# Antibody recognition of an archaeal ATP-cone domain-containing protein

Target, an ATP-cone domain-containing protein from Archaea: MATNVVKKSGEKEPFEHKKIVDSILTTGAPPDVAAQIADEVEEAVEEEVSTEQIRNMVLQKLGNIKQEWVDSWKEYEKTKGEE

Starting antibody Fv, numbered sequentially along each chain: VH: DVQLQESGPSLVKPSQTLSLTCSVTGDSVSSGAWSWIRKFPGNRLEYMGYVLNDGNTYYNPSLKSRISITRDTSKNQYYLDLNSVTTEDTATYYCANSGLQYWGQGTLVTVSA VL: DIVLTQSPATLSVTPGNSVSLSCRASQSILRHLHWYQQKSHESPRLLIKAASTLLSGIPSRFSGSGSGTDFTLSINSVETEDFGMYFCQQYGEMPLTFGGGTKLEIK

Computed backbone of the complex, before any changes:
């Protein structure tokens, strides 16, 4: 089943596992953690999911391991203007 | 599916630079982390480092002054350079993707005078 | 660096019997542990991710358990194709590290 991500603008795009991986890698988390979280999120999401829902899932999973990765993610968001 | 293939010389002299190429198909090196791992005689595996989608790198501290990992997105390849090799660098070298699920077949590099 | 100690170094088994391979971490890695199989002349094959999650295409006779520092790979009713090397790998922190391996061989 194809899952679509609904952006803040209302636009839809296909779910992309590798965008999640790349975002997690910016935190300094191990590559295996990035791949694992992306897999878990992909398995957990429904046919449609918002970017906010994906973000919250990822941050919860990162925080269960190391808060410093959550902090790094939020620092990255400040430079990109996305939440 | 994702495939990785190592290439480069099988014999390198001490003090020279060991240079290897990993060719990737089925995925793009402009995304994810792209790793090098080596296996010494005696079955000891060592994680060497990675290059990220933006060109940033991580190097195992044991190799930091000698190692360089780079990528060429136009060729969909990434590279290992290991400087000042000794016989202790004799190993089978593997490239692998972010989750270390897909590995190349491995290439044995012997460092010998 | 996190040290992974695998035991035994060699395990001799008659096909049809069940075995357990041990991996012990020098500090807690939660469940951040992978298991690999490597046969002669092949690259490592990922069997189990996150301590217990079996990858698609891996026979159900393989299972993983454990958390923290003690991990086990179990093979129920070993088949002749299962002989080879088994490695654990942690991803709780960088650098990633591997265990020394267990050689599974025919008795």
């Amino acid at each position: 089943m194809a899952t679509n991500v609904v952006k803040k603008s209302g636009e839809k795009e296909p779910f992309e596992h590798k965008k999640i991986v790349d975002s997690i890698l910016t935190t300094g988390a191990p590559p295996d953690v990035a791949a694992q979280i992306a897999d878990e999120v992909e398995e957990a999401v429904e046919e449609e999911v918002s970017t906010e829902q994906i973000r919250n899932m990822v941050l919860q999973k990162l925080g269960n391991i190391k808060q410093e990765w959550v902090d790094s993610w939020k620092e990255y968001e400040k430079t990109k203007g996305e939440e | 599916d994702v495939q990785l293939q190592e290439s480069g010389p099988s014999l390198v002299k001490p003090s020279q630079t060991l240079s290897l190429t990993c060719s990737v198909t089925g995925d793009s090196v402009s995304s994810g982390a792209w790793s090098w791992i080596r296996k010494f005689p005696g079955n000891r595996l060592e994680y060497m480092g990675y290059v990220l989608n933006d060109g940033n790198t991580y190097y195992n501290p044991s190799l930091k002054s000698r190692i360089s990992i780079t990528r060429d997105t136009s060729k969909n390849q990434y590279y290992l350079d290991l400087n000042s090799v000794t016989t202790e660098d004799t190993a089978t070298y593997y490239c692998a993707n972010s989750g270390l699920q897909y590995w190349g077949q491995g290439t044995l590099v012997t460092v010998s005078a | 660096d996190i040290v992974l100690t695998q035991s035994p170094a060699t395990l001799s088994v008659t096909p049809g019997n069940s075995v357990s391979l041990s991996c012990r971490a020098s500090q807690s890695i939660l469940r951040h542990l992978h298991w690999y199989q490597q046969k002669s002349h092949e690259s490592p094959r990922l069997l189990i991710k996150a301590a217990s999650t079996l990858l698609s295409g891996i026979p159900s006779r393989f299972s993983g358990s454990g958390s923290g520092t003690d991990f086990t790979l179990s093979i129920n009713s070993v088949e002749t194709e299962d002989f080879g090397m088994y490695f654990c790998q942690q991803y709780g922190e960088m650098p990633l590290t591997f265990g020394g391996g267990t050689k599974l061989e025919i008795k």

All structures and binding effects described here come from computation, not from measurement.

## Heavy Ala33 to glycine and Ser98 to phenylalanine

The first design puts glycine in place of heavy Ala33 and phenylalanine in place of heavy Ser98. In the starting antibody, which serves as the template, Ala33 in CDR-H1 rests against target Leu25 and Pro31, while Ser98 in CDR-H3 only grazes target Val21, Pro31 and Asp32.

The modelled interaction gets much weaker, and the template is kept. No reliable bound arrangement emerges. Losing the alanine methyl may loosen a hydrophobic contact, or the phenyl ring may be too large for the serine's space.

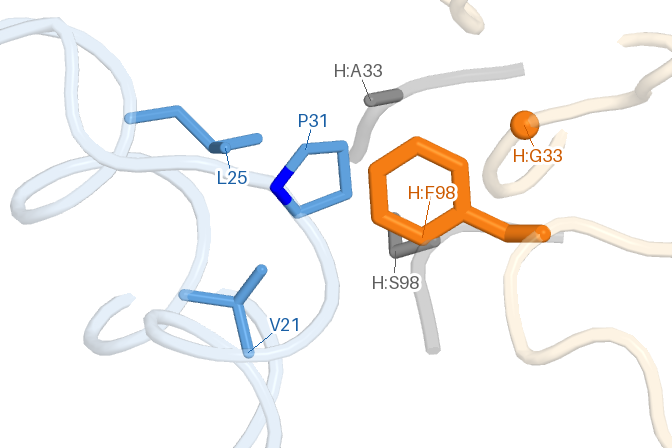
Phenylalanine in place of heavy Ser98 and glycine in place of heavy Ala33 near target Val21, Leu25 and Pro31, with old side chains gray, new ones orange and target residues blue. The close-ups each come from a single predicted structure, whose polar contacts are dashed; the description keeps to bonds found in a majority of the models.

## Light Ala50 to threonine

Threonine in place of light Ala50 enlarges a CDR-L2 residue that makes glancing contact with target Gln36.

Predicted binding is essentially unchanged, so alanine stays. Threonine reaches Gln36 just as faintly, which suggests that its extra methyl and hydroxyl fit but find no useful partner.

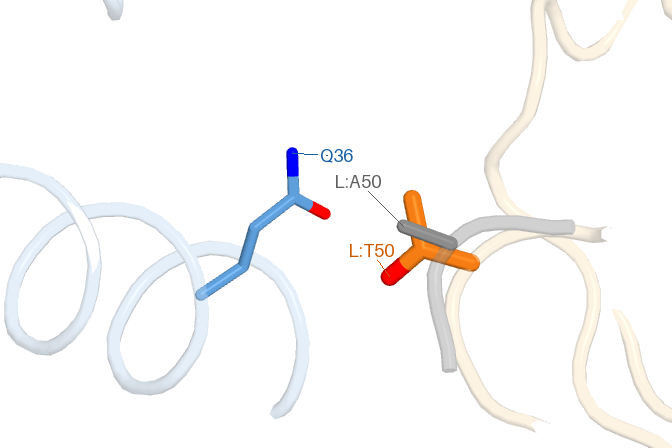
Threonine in place of light Ala50, beside target Gln36.

## Light Met94 to tyrosine

This design has tyrosine in place of light Met94, a CDR-L3 residue that lies against target Pro30 and Pro31.

The mutation is predicted to weaken binding and is dropped. The complex cannot be modelled with confidence. Aromatic rings often stack well on proline, but here a flexible methionine may follow the contour of the prolines better than a broad, rigid ring can.

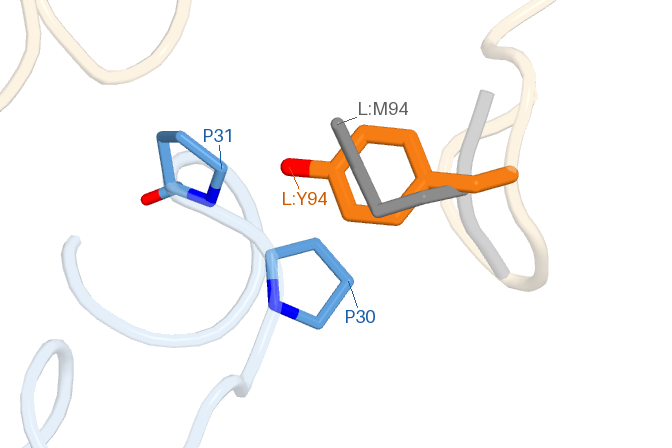
Tyrosine in place of light Met94, with target Pro30 and Pro31.

## Light His34 to lysine and Gly92 to valine

Lysine in place of light His34 is paired with valine in place of light Gly92. The histidine, in CDR-L1, hydrogen-bonds to target Asp32; the glycine, in CDR-L3, just brushes target Trp69.

The modelled interface improves greatly, and this design becomes the template. Lys34 packs against target Asp32 and forms a salt bridge with it, while Val92 lightly touches target Pro30, Ile65, Lys66 and Trp69. Light Glu93 gains a salt bridge to target Lys66, and light Leu96 closes onto target Asp32, although light Tyr91 loses its packing on target Val33. A full positive charge probably complements the enclosed aspartate better than a mostly neutral histidine, but the gain cannot be assigned to either mutation alone.

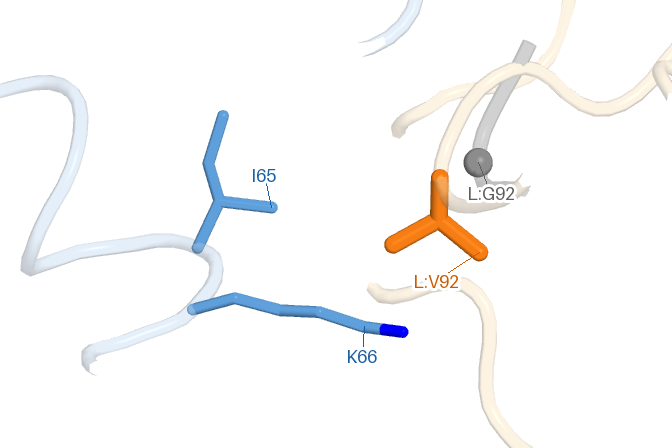
Valine in place of light Gly92, near target Ile65 and Lys66.

## Heavy Leu100 to tyrosine and light Leu30 to valine

Here the antibody carries tyrosine in place of heavy Leu100 and valine in place of light Leu30. Leu100 in CDR-H3 scarcely reaches target Asp32, whereas Leu30 in CDR-L1 packs against target Ile65.

Predicted binding weakens, and both leucines are retained. Tyr100 does pack against target Pro31 and Asp32, and light Leu96 gains contact with target Pro30, but the shorter Val30 has no lasting hold on the target. The lost hydrophobic contact may outweigh these additions, or the tyrosine may crowd the aspartate's surroundings.

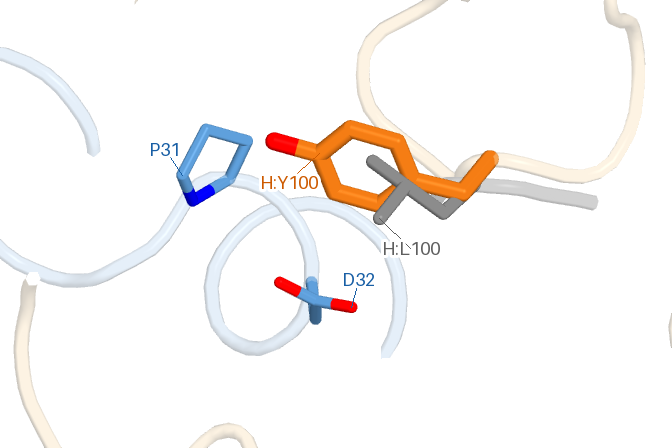
Tyrosine in place of heavy Leu100, next to target Pro31 and Asp32.

## Heavy Ser30 to glycine and light Lys49 to aspartate

Glycine in place of heavy Ser30 alters a CDR-H1 residue with no persistent target contact. Aspartate in place of light Lys49 alters a framework residue that forms a salt bridge with target Asp39.

The pair is predicted to weaken binding severely and is discarded. No dependable complex is obtained. Charge reversal is the likelier cause, since it would set one carboxylate against another, though glycine could also loosen the heavy-chain loop.

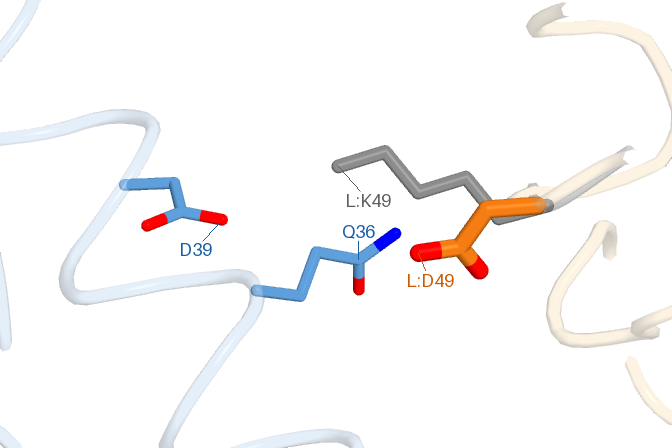
Aspartate in place of light Lys49, with target Gln36 and Asp39.

## Heavy Ser98 to alanine and light Leu96 to tyrosine

This design combines alanine in place of heavy Ser98 with tyrosine in place of light Leu96. In the current template, the backbone of Ser98 hydrogen-bonds to that of target Asp32, and Leu96 in CDR-L3 packs against the same aspartate.

The modelled interface deteriorates sharply, so neither mutation is kept. Ala98 only skims target Pro31 and Asp32. Tyr96 packs against target Pro30 and Asp32 and hydrogen-bonds to the aspartate's backbone. However, light Lys34 loses its packing on target Asp32, light Gln89 loses its hydrogen bond to that residue, and heavy Ala33 no longer rests on target Leu25. The larger ring may win its contacts by displacing its neighbours, although the missing serine hydroxyl could also matter.

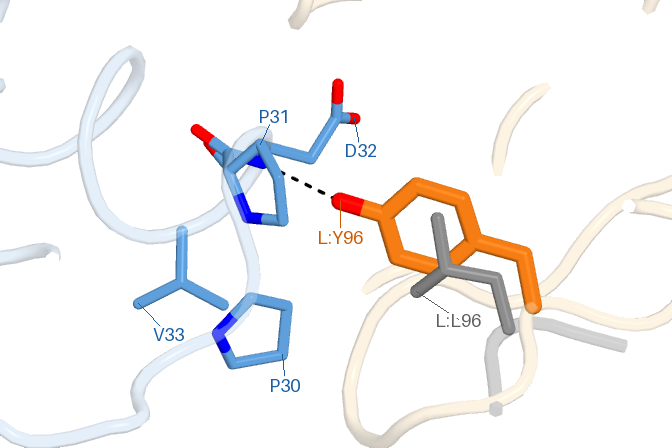
Tyrosine in place of light Leu96, beside target Pro30, Pro31, Asp32 and Val33.

## Light Glu93 to threonine

Threonine in place of light Glu93 changes the CDR-L3 residue that forms a salt bridge with target Lys66.

With this mutation the modelled interaction gets weaker, and glutamate stays. Thr93 makes only faint contact with target Pro30 and Lys66. Heavy Asn53 gains packing against target Asp22, but that apparently does not make up for losing a long, negative side chain near the lysine.

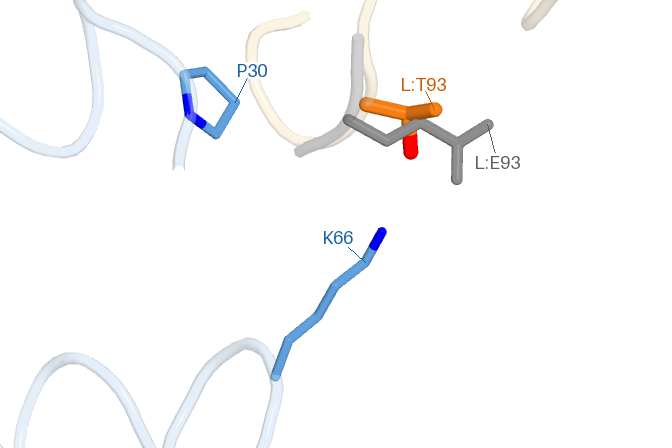
Threonine in place of light Glu93, near target Pro30 and Lys66.

## Light His32 to leucine

The next design has leucine in place of light His32, a CDR-L1 residue that lies against target Ile65.

The mutation is predicted to strengthen binding and joins the template. Leu32 also packs against Ile65, and light Tyr91 regains its contact with target Val33. An aliphatic side chain probably suits the isoleucine better than a polar imidazole does. The salt bridge between light Glu93 and target Lys66 disappears, so that particular pairing seems dispensable when the nearby packing is good.

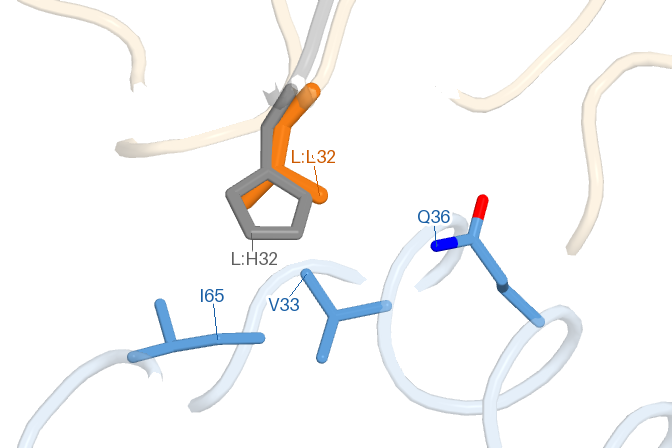
Leucine in place of light His32, with target Val33, Gln36 and Ile65.

## Heavy Ser98 to tryptophan and light Ala50 to leucine

Tryptophan in place of heavy Ser98 comes with leucine in place of light Ala50. The serine now lightly touches target Val21, Pro31, Asp32 and Ala35, and the alanine grazes target Gln36.

Predicted binding becomes far weaker, and the template stands. The design has no trustworthy bound structure. Light contact need not mean spare room: the indole may collide with the start of the target helix around Asp32, though the leucine could contribute too.

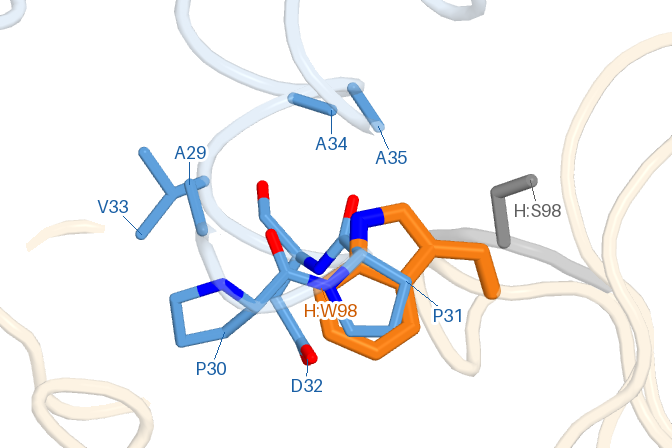
Tryptophan in place of heavy Ser98, overlaid on the template's pose near target residues Ala29 to Ala35.

## Heavy Ser28 to arginine and Gly32 to phenylalanine

CDR-H1 receives arginine in place of heavy Ser28 and phenylalanine in place of heavy Gly32. Ser28 brushes target Lys18, and the backbone of Gly32 hydrogen-bonds to target Asp22.

The modelled interface deteriorates greatly, and both mutations are set aside. Arg28 finds no stable partner. Phe32 packs broadly against target Val21, Leu25, Pro31, Ala34 and Ala35, but the backbone hydrogen bond is gone. Heavy Asp27 also loses a salt bridge to target Lys18, and heavy Ser31 loses both its packing on that lysine and its hydrogen bond to target Asp22. The ring plausibly pries the loop away from its polar partners, and arginine may be unwelcome near the lysine.

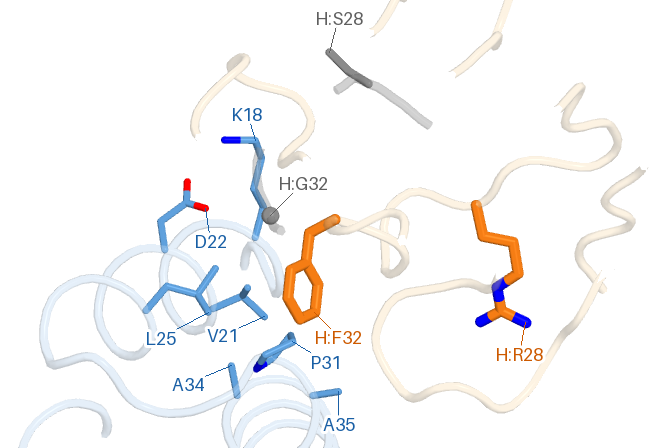
Phenylalanine in place of heavy Gly32 and arginine in place of heavy Ser28, with target Lys18, Val21, Asp22, Leu25 and Pro31.

## Heavy Gly32 to arginine and Ala33 to valine

Arginine in place of heavy Gly32 is combined with valine in place of heavy Ala33. The glycine offers its backbone to target Asp22, and the alanine sits against target Leu25 and Pro31.

Together they are predicted to weaken binding greatly, leaving the template as it is. How the design would bind is uncertain. Arginine could in principle pair with the aspartate, but this stretch of loop probably lies too close to the target for added bulk.

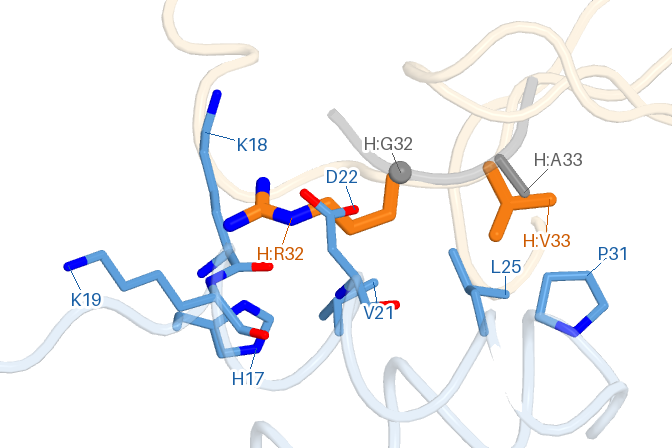
Arginine in place of heavy Gly32 and valine in place of heavy Ala33, superimposed on the template's pose near target Lys18, Val21, Asp22, Leu25 and Pro31.

## Heavy Gly99 to histidine and light Leu96 to arginine

This design puts histidine in place of heavy Gly99 and arginine in place of light Leu96. Gly99 in CDR-H3 skims target Asp32 and Ala35, while Leu96 packs against the aspartate.

The modelled interaction gets much weaker, and neither mutation is adopted. No convincing complex forms in the prediction. With light Lys34 already serving the aspartate, another cation may bring crowding and repulsion, and histidine may not fit the glycine's space.

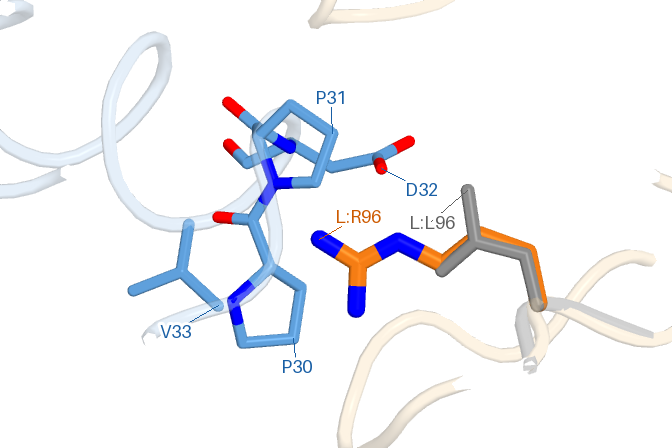
Arginine in place of light Leu96, overlaid on the template's pose beside target Pro30, Pro31, Asp32 and Val33.

## Heavy Gly32 to tyrosine and Ser98 to tryptophan

Tyrosine in place of heavy Gly32 accompanies tryptophan in place of heavy Ser98. In the template, the glycine backbone bonds to target Asp22, and the serine grazes target Val21, Pro31, Asp32 and Ala35.

A large deterioration of the modelled interface follows, so the template is unchanged. The bound geometry is again unresolved. Every design with a bulky residue at either position fares poorly, which points to limited space, although none tests such a residue alone.

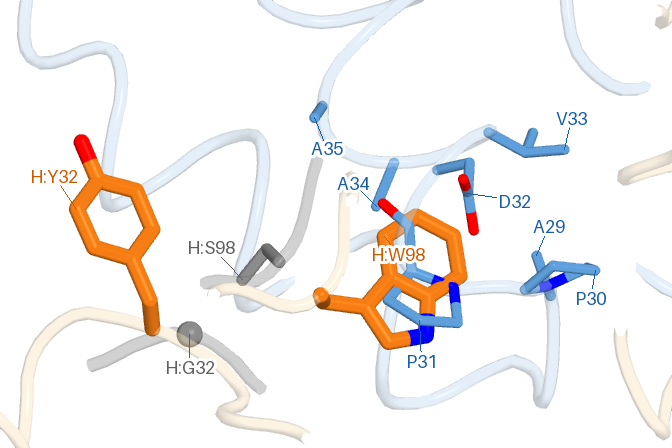
Tryptophan in place of heavy Ser98 and tyrosine in place of heavy Gly32, laid over the template's pose near target residues Ala29 to Ala35.

## Heavy Asn56 to arginine and Ser98 to threonine

Arginine in place of heavy Asn56 is paired with threonine in place of heavy Ser98. Asn56 in CDR-H2 has no consistent target contact, and Ser98 makes its light contacts with target Val21, Pro31, Asp32 and Ala35.

The modelled interaction gets stronger, and both mutations are carried forward. Thr98 packs against target Pro31, while Arg56 just reaches target Thr26. Threonine keeps the hydroxyl and adds only a methyl, perhaps filling a gap too small for a ring. Arginine may also help by complementing an acidic target; the two effects are not separated.

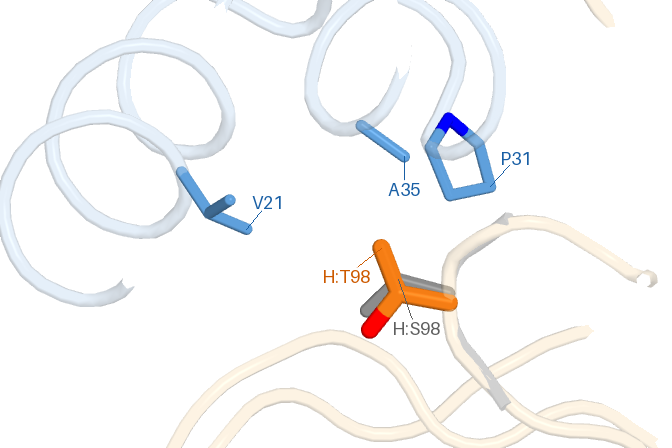
Threonine in place of heavy Ser98, with target Val21, Pro31 and Ala35.

## What the target wants from a binder

The best design carries heavy Arg56 and Thr98 with light Leu32, Lys34 and Val92. It is predicted to bind far more strongly than the starting antibody, through a confidently modelled interface.

Its sequence: VH: DVQLQESGPSLVKPSQTLSLTCSVTGDSVSSGAWSWIRKFPGNRLEYMGYVLNDGRTYYNPSLKSRISITRDTSKNQYYLDLNSVTTEDTATYYCANTGLQYWGQGTLVTVSA VL: DIVLTQSPATLSVTPGNSVSLSCRASQSILRLLKWYQQKSHESPRLLIKAASTLLSGIPSRFSGSGSGTDFTLSINSVETEDFGMYFCQQYVEMPLTFGGGTKLEIK

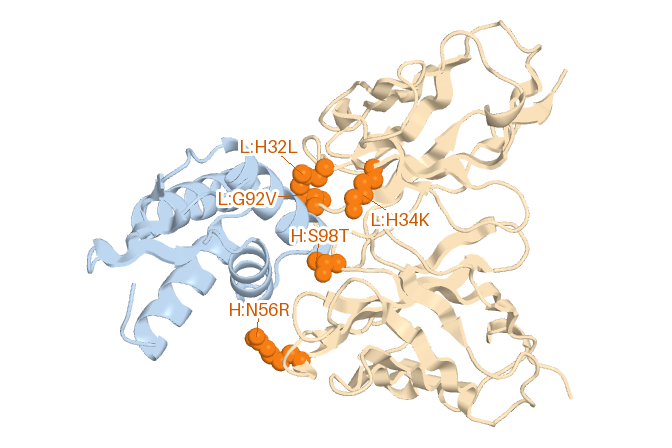
The whole final complex, with the target pale blue, the antibody pale orange and side chains that differ from the start shown as orange spheres.

The predictions favor positive partners for target Asp32 and Asp39, supplied by light Lys34 and Lys49. Light Gln89 adds a hydrogen bond to target Asp32, and light Leu96 packs beside it. Light Tyr91 spans target Asp32, Val33 and Gln36, hydrogen-bonding to the glutamine. Light position 93 does better with glutamate than with threonine, though its salt bridge does not persist.

On the nonpolar surfaces, the models favor closely fitted side chains: light Leu30 and Leu32 on target Ile65, flexible light Met94 on target Pro30 and Pro31, and heavy Ala33, Tyr50, Leu52 and Thr98 over target Leu25 and Pro31. Target Lys18 and Asp22 call for a close polar loop, with heavy Asp27, Ser31 and the backbone of Gly32 as their partners.

The predictions disfavor tyrosine at light position 94 and, on the evidence of paired mutations, bulky residues at heavy positions 32 and 98 or light position 96, and a negative charge facing target Asp39. Added contacts are not expected to help when they displace the polar interactions already in place.